Mutations in an antibody Fv modeled against a Bacillales post-transcriptional regulator

The starting design was an antibody Fv placed against a largely helical site on a post-transcriptional regulator from Bacillales. All structures and binding effects here were computed, and none has been tested experimentally.

Target: MSEKELMRCIEDLCNIKAEEFRMYGYENVTGEQIWACVSENYRRGWPRLNRLVNDIMSLKANRFMNWLMLSVYKD

Starting design: VH: EVQLVESGGGLVQPGGSLRLSCAASEFTSGFFGMSWVRQAPGKGLEWVSVIRPFGKTYYADSVKGRFTISRDSSKNTLYLQMNSLRAEDTAVYYCARQDGNTASAYWGQGTLVTVSS VL: DIQMTQPPSPLFASVGDRVTITCRASQSISSSLAWYQQKPGKAPKLLIYKASNLYSGVPSRFSGSGSETEFTLTISSLQPDDFATYYCQQHYSYSYTFGQGTKVEIK

Predicted complex (target, then binder):
């Protein structure tokens, strides 16, 4: 998979996940926020593709919302 | 380690055009926000433009309509197309990459653009 | 755009001094404030992000505080390597404006 194809895939998955959270009623969720949450731990090592896809698709709304709240105070 | 290398600076006449490039050493740099920041001789830092991870772009008012930021993810390269150049655009231009957040953790060495008749 | 204001340069200090540099935002930016160090002929270095988080590899004598509109960078005991220019930058809005810089010079 080319880097351009990987980037597009990640963007698509993050936007799908953001739409999922908006459907649950979490307004103003963006794909960029999903990516920021998921990629926080990738600073120390880039994951294999299957781990990356799983990290995006398995992200739970309550974990994401907790991360969003704490990001103002923590990072 | 992320390394950023700018190129494309030089001497250009007012009204001319120039394209700056910023090569990133790791393909992962395309997944984070990247900025151009300039510094006129003897002056402070001035933010010029940003491209966000998923492609949204923003510009300082002083360059809006004249400069275009873009990114080629397949080449791991950030660009700044500068048109209608003016003397006040004379500066060292830095490429910077954000680190998980919007703070700029990685910087290139800079490339000098001189706009003079 | 959000304007960032730093005190007049230069700030004169001696090795061993406790140095504080302030930065004021024209509107609330929560804690979305970064501090950079720059030496002549070199690119800036990130010191602090989100007002108080020390970036990896930055000496512990550097610290940041503040929120909303008023922020402070503190160097607890100035070292010879710390004579440089310090910039604040808001990273709250996507216009990412810098302060004008505060140069720390030898007394």
């Amino acid at each position: 998979m080319s880097e351009k194809e990987l980037m597009r895939c990640i963007e698509d998955l993050c936007n799908i996940k953001a739409e999922e959270f908006r459907m649950y009623g979490y307004e103003n969720v963006t794909g960029e926020q999903i990516w920021a949450c998921v990629s926080e731990n990738y600073r120390r090592g880039w994951p294999r593709l299957n781990r990356l896809v799983n990290d995006i698709m398995s992200l739970k709304a309550n974990r994401f919302m907790n991360w969003l709240m704490l990001s103002v105070y923590k990072d | 380690e992320v390394q950023l290398v700018e190129s494309g600076g030089g001497l250009v006449q007012p009204g001319g055009s120039l394209r700056l490039s910023c090569a990133a050493s790791e393909f992962t740099s395309g997944f984070f926000g990247m900025s151009w920041v300039r510094q006129a001789p003897g002056k402070g830092l001035e933010w010029v433009s940003v491209i966000r991870p998923f492609g949204k772009t923003y510009y300082a008012d002083s360059v809006k309509g004249r400069f275009t930021i873009s990114r080629d993810s397949s080449k791991n390269t950030l660009y700044l197309q500068m048109n209608s150049l003016r003397a006040e655009d004379t500066a060292v231009y830095y490429c910077a990459r954000q680190d998980g957040n919007t703070a700029s953790a990685y910087w290139g060495q800079g490339t000098l653009v001189t706009v003079s008749s | 755009d959000i304007q960032m204001t730093q005190p007049p340069s230069p700030l004169f200090a001696s090795v061993g001094d406790r140095v504080t540099i302030t930065c004021r935002a024209s509107q609330s930016i929560s804690s979305s404030l970064a501090w950079y160090q720059q030496k002549p002929g070199k690119a800036p270095k990130l010191l602090i992000y989100k007002a108080s988080n020390l970036y990896s590899g930055v000496p512990s004598r550097f610290s940041g505080s503040g929120s909303e509109t008023e922020f402070t960078l503190t160097i607890s005991s100035l070292q010879p390597d710390d004579f440089a220019t310090y910039y604040c930058q808001q990273h709250y809005s996507y216009s990412y404006t810098f302060g004008q810089g505060t140069k720390v010079e030898i007394k």

Binder residues are marked VH or VL and numbered sequentially along each chain; unmarked residues belong to the target. In CDR-H1, VH F31 lay against L6, M7, I10, W35 and W46 and made a backbone hydrogen bond to W35, while VH F27 rested on E3 and VH T28 on W46. In CDR-H2, VH F54 covered E11, C14, G31, E32 and W35. Salt bridges joined VH R52 to E32 and VH D99 to R43.

1. With VH P53E, the binder likely ranked far below the parent sequence, at this point the starting design. The CDR-H2 proline had only grazed M7 and E32, and the mutant could not be docked reliably. Glutamate may have loosened a loop that proline held rigid, or been repelled by E32.

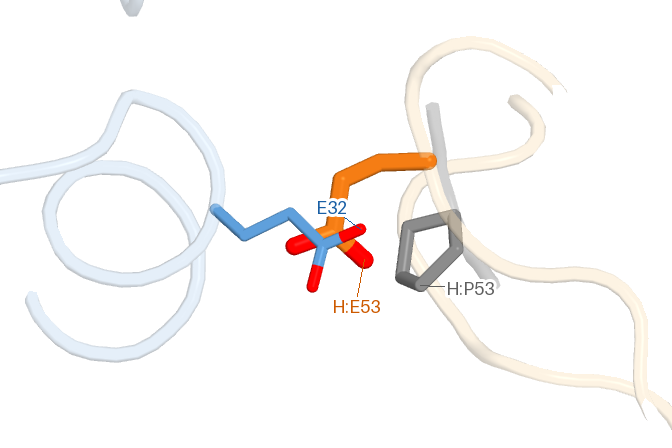
VH P53E near E32, with the old side chain in gray, the new one in orange and target residues in blue. Throughout, dashed lines are the polar contacts of just the one model drawn; the text goes by what most predictions agree on, which may be fewer bonds.

2. The binder with VH G30P was expected to bind less avidly than the parent sequence. This CDR-H1 glycine had brushed M7, and with proline no dependable binding mode emerged. The loop may need backbone angles that proline cannot adopt in order to seat the adjacent VH F31.

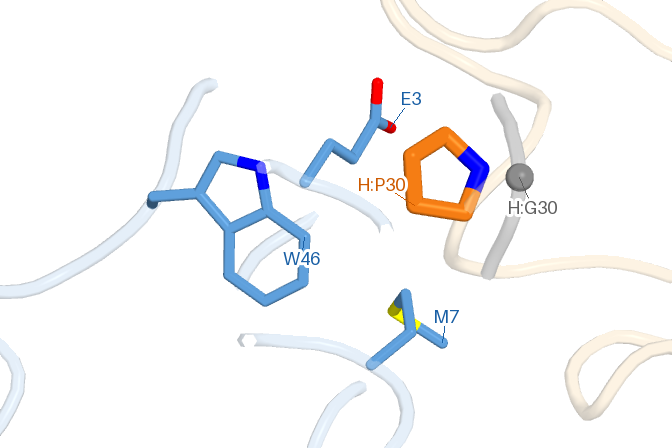
VH G30P with target residues E3, M7 and W46.

3. Carrying VH D99H, the binder formed a much weaker predicted interaction than the parent sequence. The CDR-H3 aspartate had made a salt bridge with R43, whereas the mutant's placement was uncertain. A bulkier, mostly neutral ring probably suited the space beside this arginine less well than a small acid.

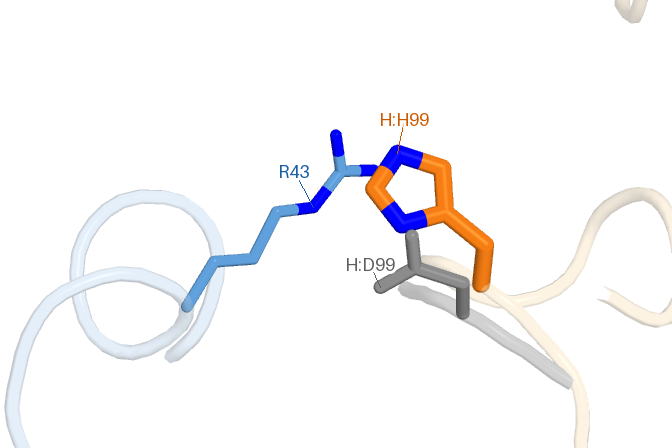
VH D99H beside target residue R43.

4. After VL Y55E, the binder showed a gain in predicted affinity over the parent sequence. The CDR-L2 tyrosine had no lasting contact with the target, but glutamate formed a salt bridge with R43. Complementing that positive charge from the light chain plausibly explained the gain. This mutant became the parent sequence.

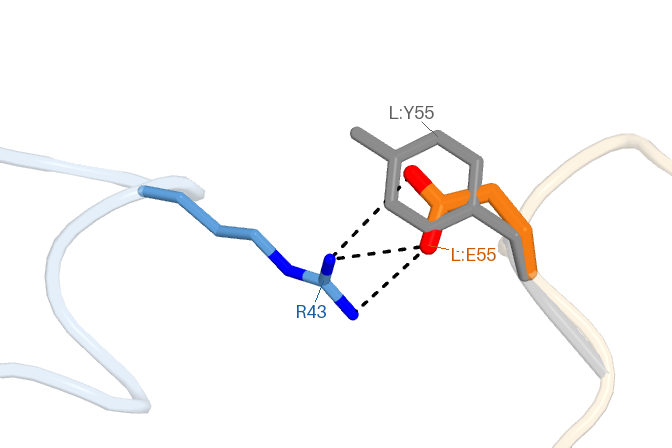
VL Y55E beside target residue R43.

5. With VL H91Q added, the binder was predicted to bind far more readily, and the mutation was kept. In CDR-L3, histidine had skimmed V72, and glutamine touched L70, S71 and V72 just as lightly. Elsewhere, VH F32 settled against R43, VH R97 hydrogen-bonded to the R43 backbone, and VH F54 gained a backbone hydrogen bond to E32. VH F54 also left I10 and C14, and VH D99 lost its salt bridge. Glutamine's own contacts hardly explained so large a gain, so it may have let the surrounding loops seat better.

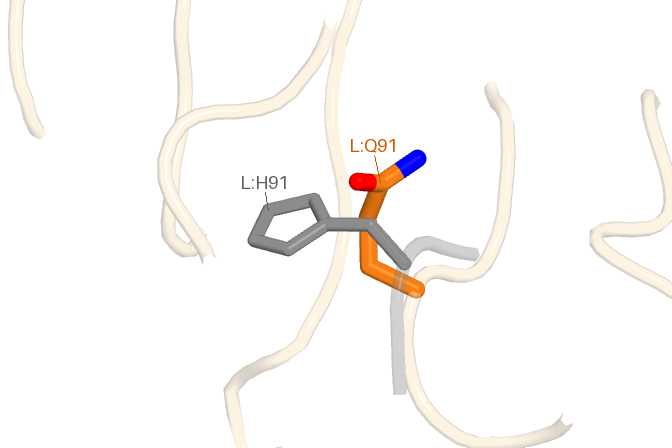
VL H91Q, with no target residue close enough to be drawn.

6. The VL S30F mutant engaged the target more strongly in the model than the parent sequence did. The CDR-L1 serine had scarcely reached L70. Phenylalanine packed against it, and VL Y92 joined in, so burial of this hydrophobic side chain was the likely benefit. The parent sequence now carried VL Y55E + H91Q + S30F.

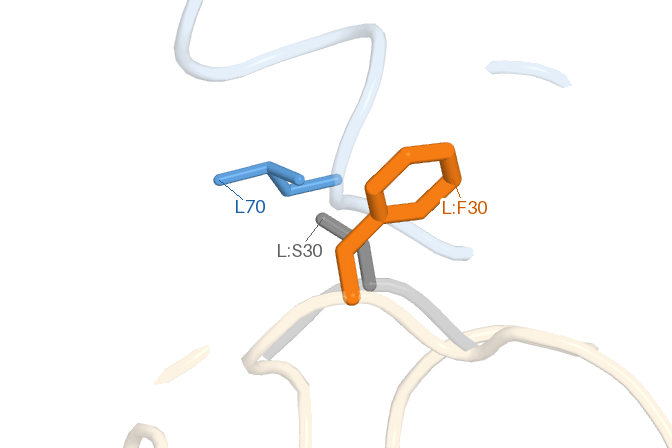
VL S30F beside target residue L70.

7. With VH N101H, the binder likely ranked below the parent sequence. The CDR-H3 asparagine had hydrogen-bonded to S71 and the W67 backbone, packed against both residues, and bound E40 through its own backbone. Histidine instead hydrogen-bonded to E40 and leaned on E40 and R43. VH D99 regained its salt bridge and VH T102 moved from R43 to V72 and Y73, but VL E55 lost a salt bridge to R44. The compact amide apparently linked E40, W67 and S71 in a way the ring could not.

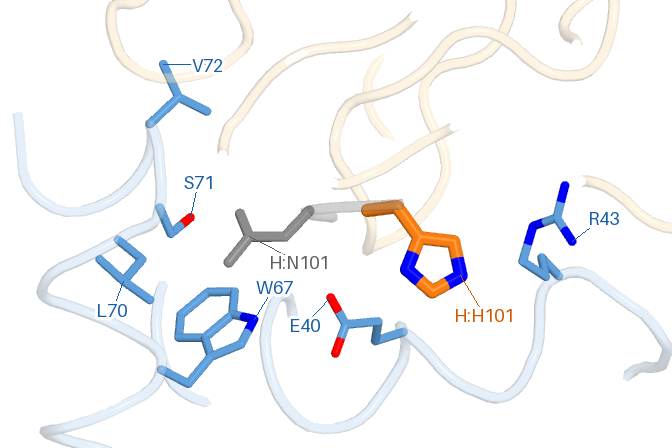
VH N101H among target residues E40, R43, W67, L70, S71 and V72.

8. The binder with VH F27Y was expected to bind less avidly than the parent sequence. Either ring rested on E3, so the local contact did not explain the loss. VH F54 reached I10 but lost its hydrogen bond to E32, VH F31 stopped packing against W35, and VH N101 lost its bond to W67. The added hydroxyl may have shifted CDR-H1.

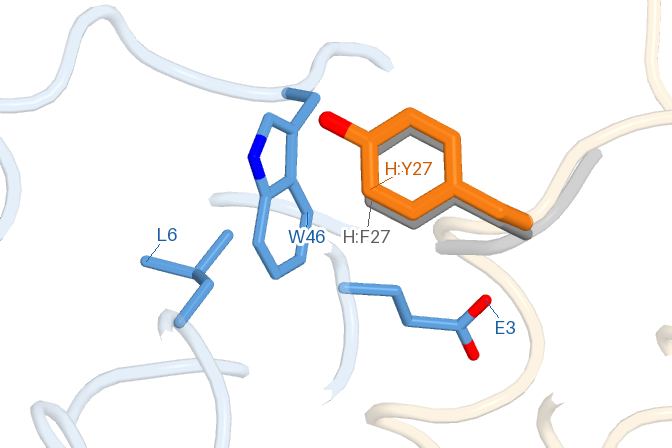
VH F27Y with target residues E3, L6 and W46.

9. Carrying VH Y58V, the binder formed a far weaker predicted interaction than the parent sequence. The CDR-H2 tyrosine had only a glancing contact with D75, and valine had no persistent contact at all. Packing was lost between VH F31 and W35, VH F32 and R43, and VH R52 and Y73, although VH F54 regained I10 and C14 and the VH D99 salt bridge returned. The large ring perhaps supported neighboring binder residues.

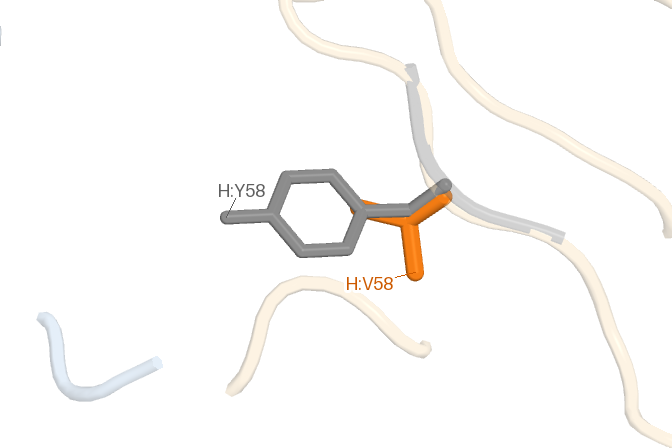
VH Y58V, with no target residue near enough to be shown.

10. After VH F32G, the binder showed a large loss in predicted affinity relative to the parent sequence. This CDR-H1 phenylalanine had nestled among S39, Y42, R43 and W46, and glycine maintained none of those contacts. The binder shifted, with VH T28 leaving W46 and VH F31 leaving L6 and M7. New hydrogen bonds from VH T28 and VH S29 to E3 evidently could not replace an aromatic anchor.

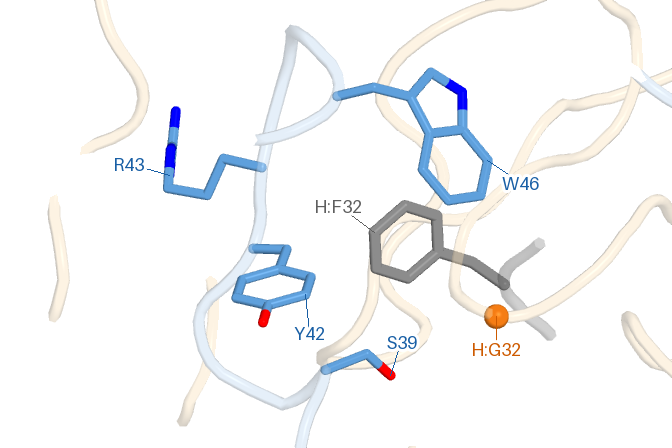
VH F32G among target residues S39, Y42, R43 and W46.

11. With VH T28I, the binder was predicted to bind less readily than the parent sequence. Threonine had lain against W46, but isoleucine made no stable contact and VH F27 took over there. VH F32 lost S39, and the backbone hydrogen bonds from VH F54 to E32 and VH N101 to E40 disappeared. A small polar residue may fit this part of CDR-H1 better than a larger hydrophobic one.

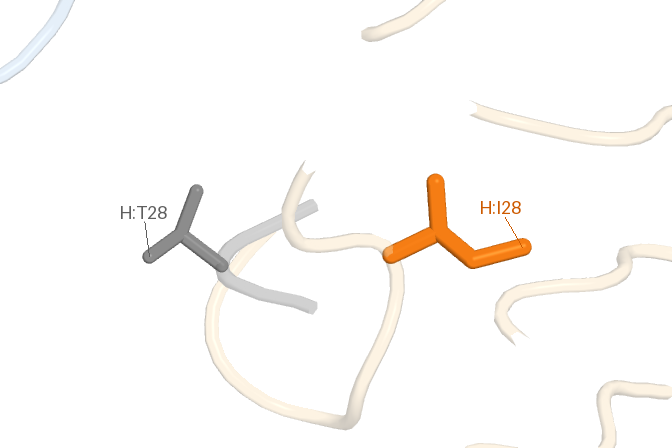
VH T28I, with no target residue within drawing range.

12. The VH T28F mutant engaged the target less strongly in the model than the parent sequence did. Phenylalanine kept the contact with W46, and the only loss was the hydrogen bond from VH N101 to W67. The contacts explained little, but as with isoleucine, extra hydrophobic bulk brought no advantage.

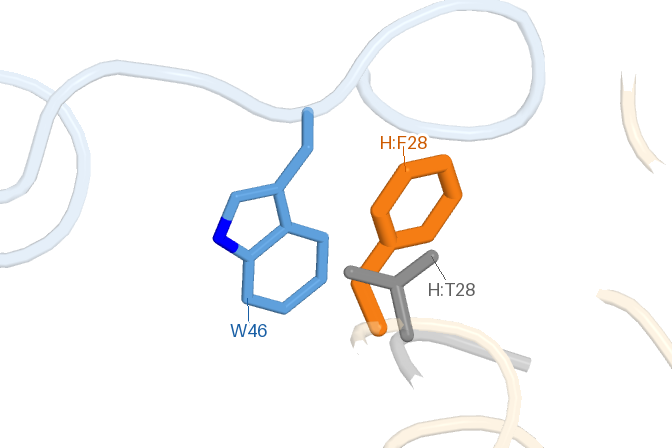
VH T28F beside target residue W46.

13. With VL Y96W, the binder likely ranked below the parent sequence. Both rings packed against V72 from CDR-L3, but with tryptophan, VL F30 and VL Y92 came away from L70. VH F54 also gained I10 while losing its hydrogen bond to E32. The larger indole may have pushed the light chain off the leucine.

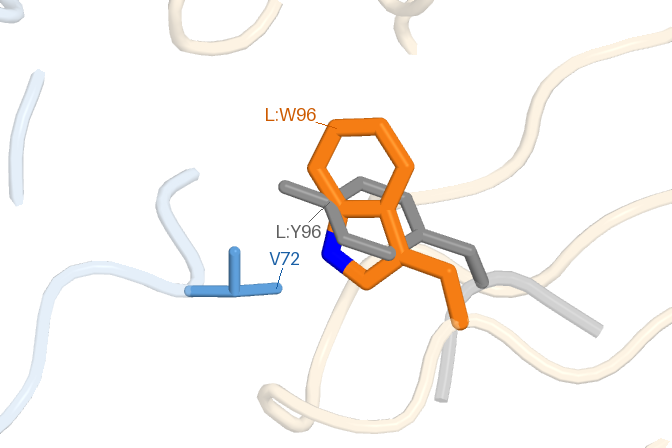
VL Y96W beside target residue V72.

14. The binder with VH R52S was expected to bind less avidly than the parent sequence. By this stage, the CDR-H2 arginine lay along E32 and Y73 without its original salt bridge. Serine hydrogen-bonded to E32 but did not reach Y73, and VH N101 lost its hold on W67. The long side chain's packing seemed to be worth more than the new hydrogen bond.

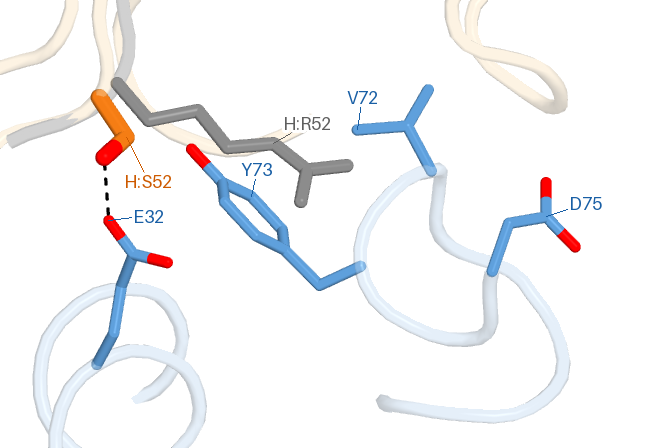
VH R52S with target residues E32, V72, Y73 and D75.

15. Carrying VH D99F, the binder formed a much weaker predicted interaction than the parent sequence. Aspartate had packed against R43. Phenylalanine contacted both Y42 and R43, while VH F32 lost S39, Y42 and R43, suggesting that the new ring displaced that anchor. Since the parent sequence already lacked the VH D99 salt bridge, bulk may have mattered as well as charge, both here and with histidine.

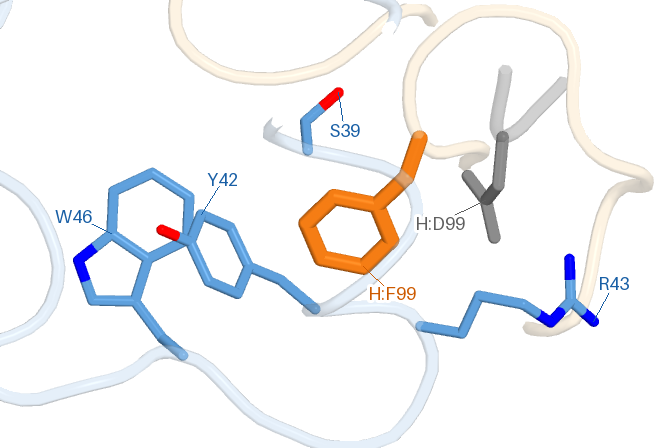
VH D99F with target residues S39, Y42, R43 and W46.

The best design was VL Y55E + H91Q + S30F, with the heavy chain unchanged. It was predicted to bind far better than the starting design, and its interface was modeled with confidence.

Final design: VH: EVQLVESGGGLVQPGGSLRLSCAASEFTSGFFGMSWVRQAPGKGLEWVSVIRPFGKTYYADSVKGRFTISRDSSKNTLYLQMNSLRAEDTAVYYCARQDGNTASAYWGQGTLVTVSS VL: DIQMTQPPSPLFASVGDRVTITCRASQSIFSSLAWYQQKPGKAPKLLIYKASNLESGVPSRFSGSGSETEFTLTISSLQPDDFATYYCQQQYSYSYTFGQGTKVEIK

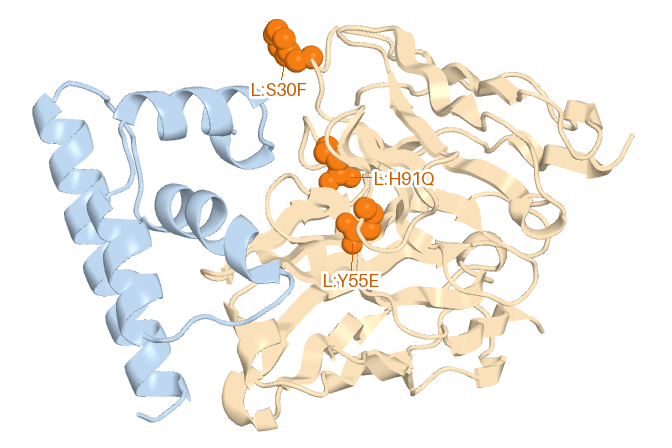
The final complex, with the target in pale blue, the binder in pale orange and the mutated side chains as orange spheres.

For this target, the predictions favored aromatic packing from the heavy chain: VH F31 against L6, M7, I10, W35 and W46, VH F32 among S39, Y42, R43 and W46, and VH F54 over E11, G31, E32 and W35. They also favored the compact amide of VH N101 between E40, W67 and S71, and the long VH R52 across E32 and Y73. In the light chain, they favored an acid at VL 55 facing R43 and R44, an aromatic at VL 30 joining VL Y92 on L70, and glutamine at VL 91. VL K50 added a salt bridge with E40, though it was never varied.

The models disfavored rings at VH 99, larger hydrophobic residues at VH 28, tyrosine at VH 27 and tryptophan at VL 96. They also favored keeping VH G30, VH P53 and VH Y58, which may shape or support the binding loops despite having little direct contact when they were mutated.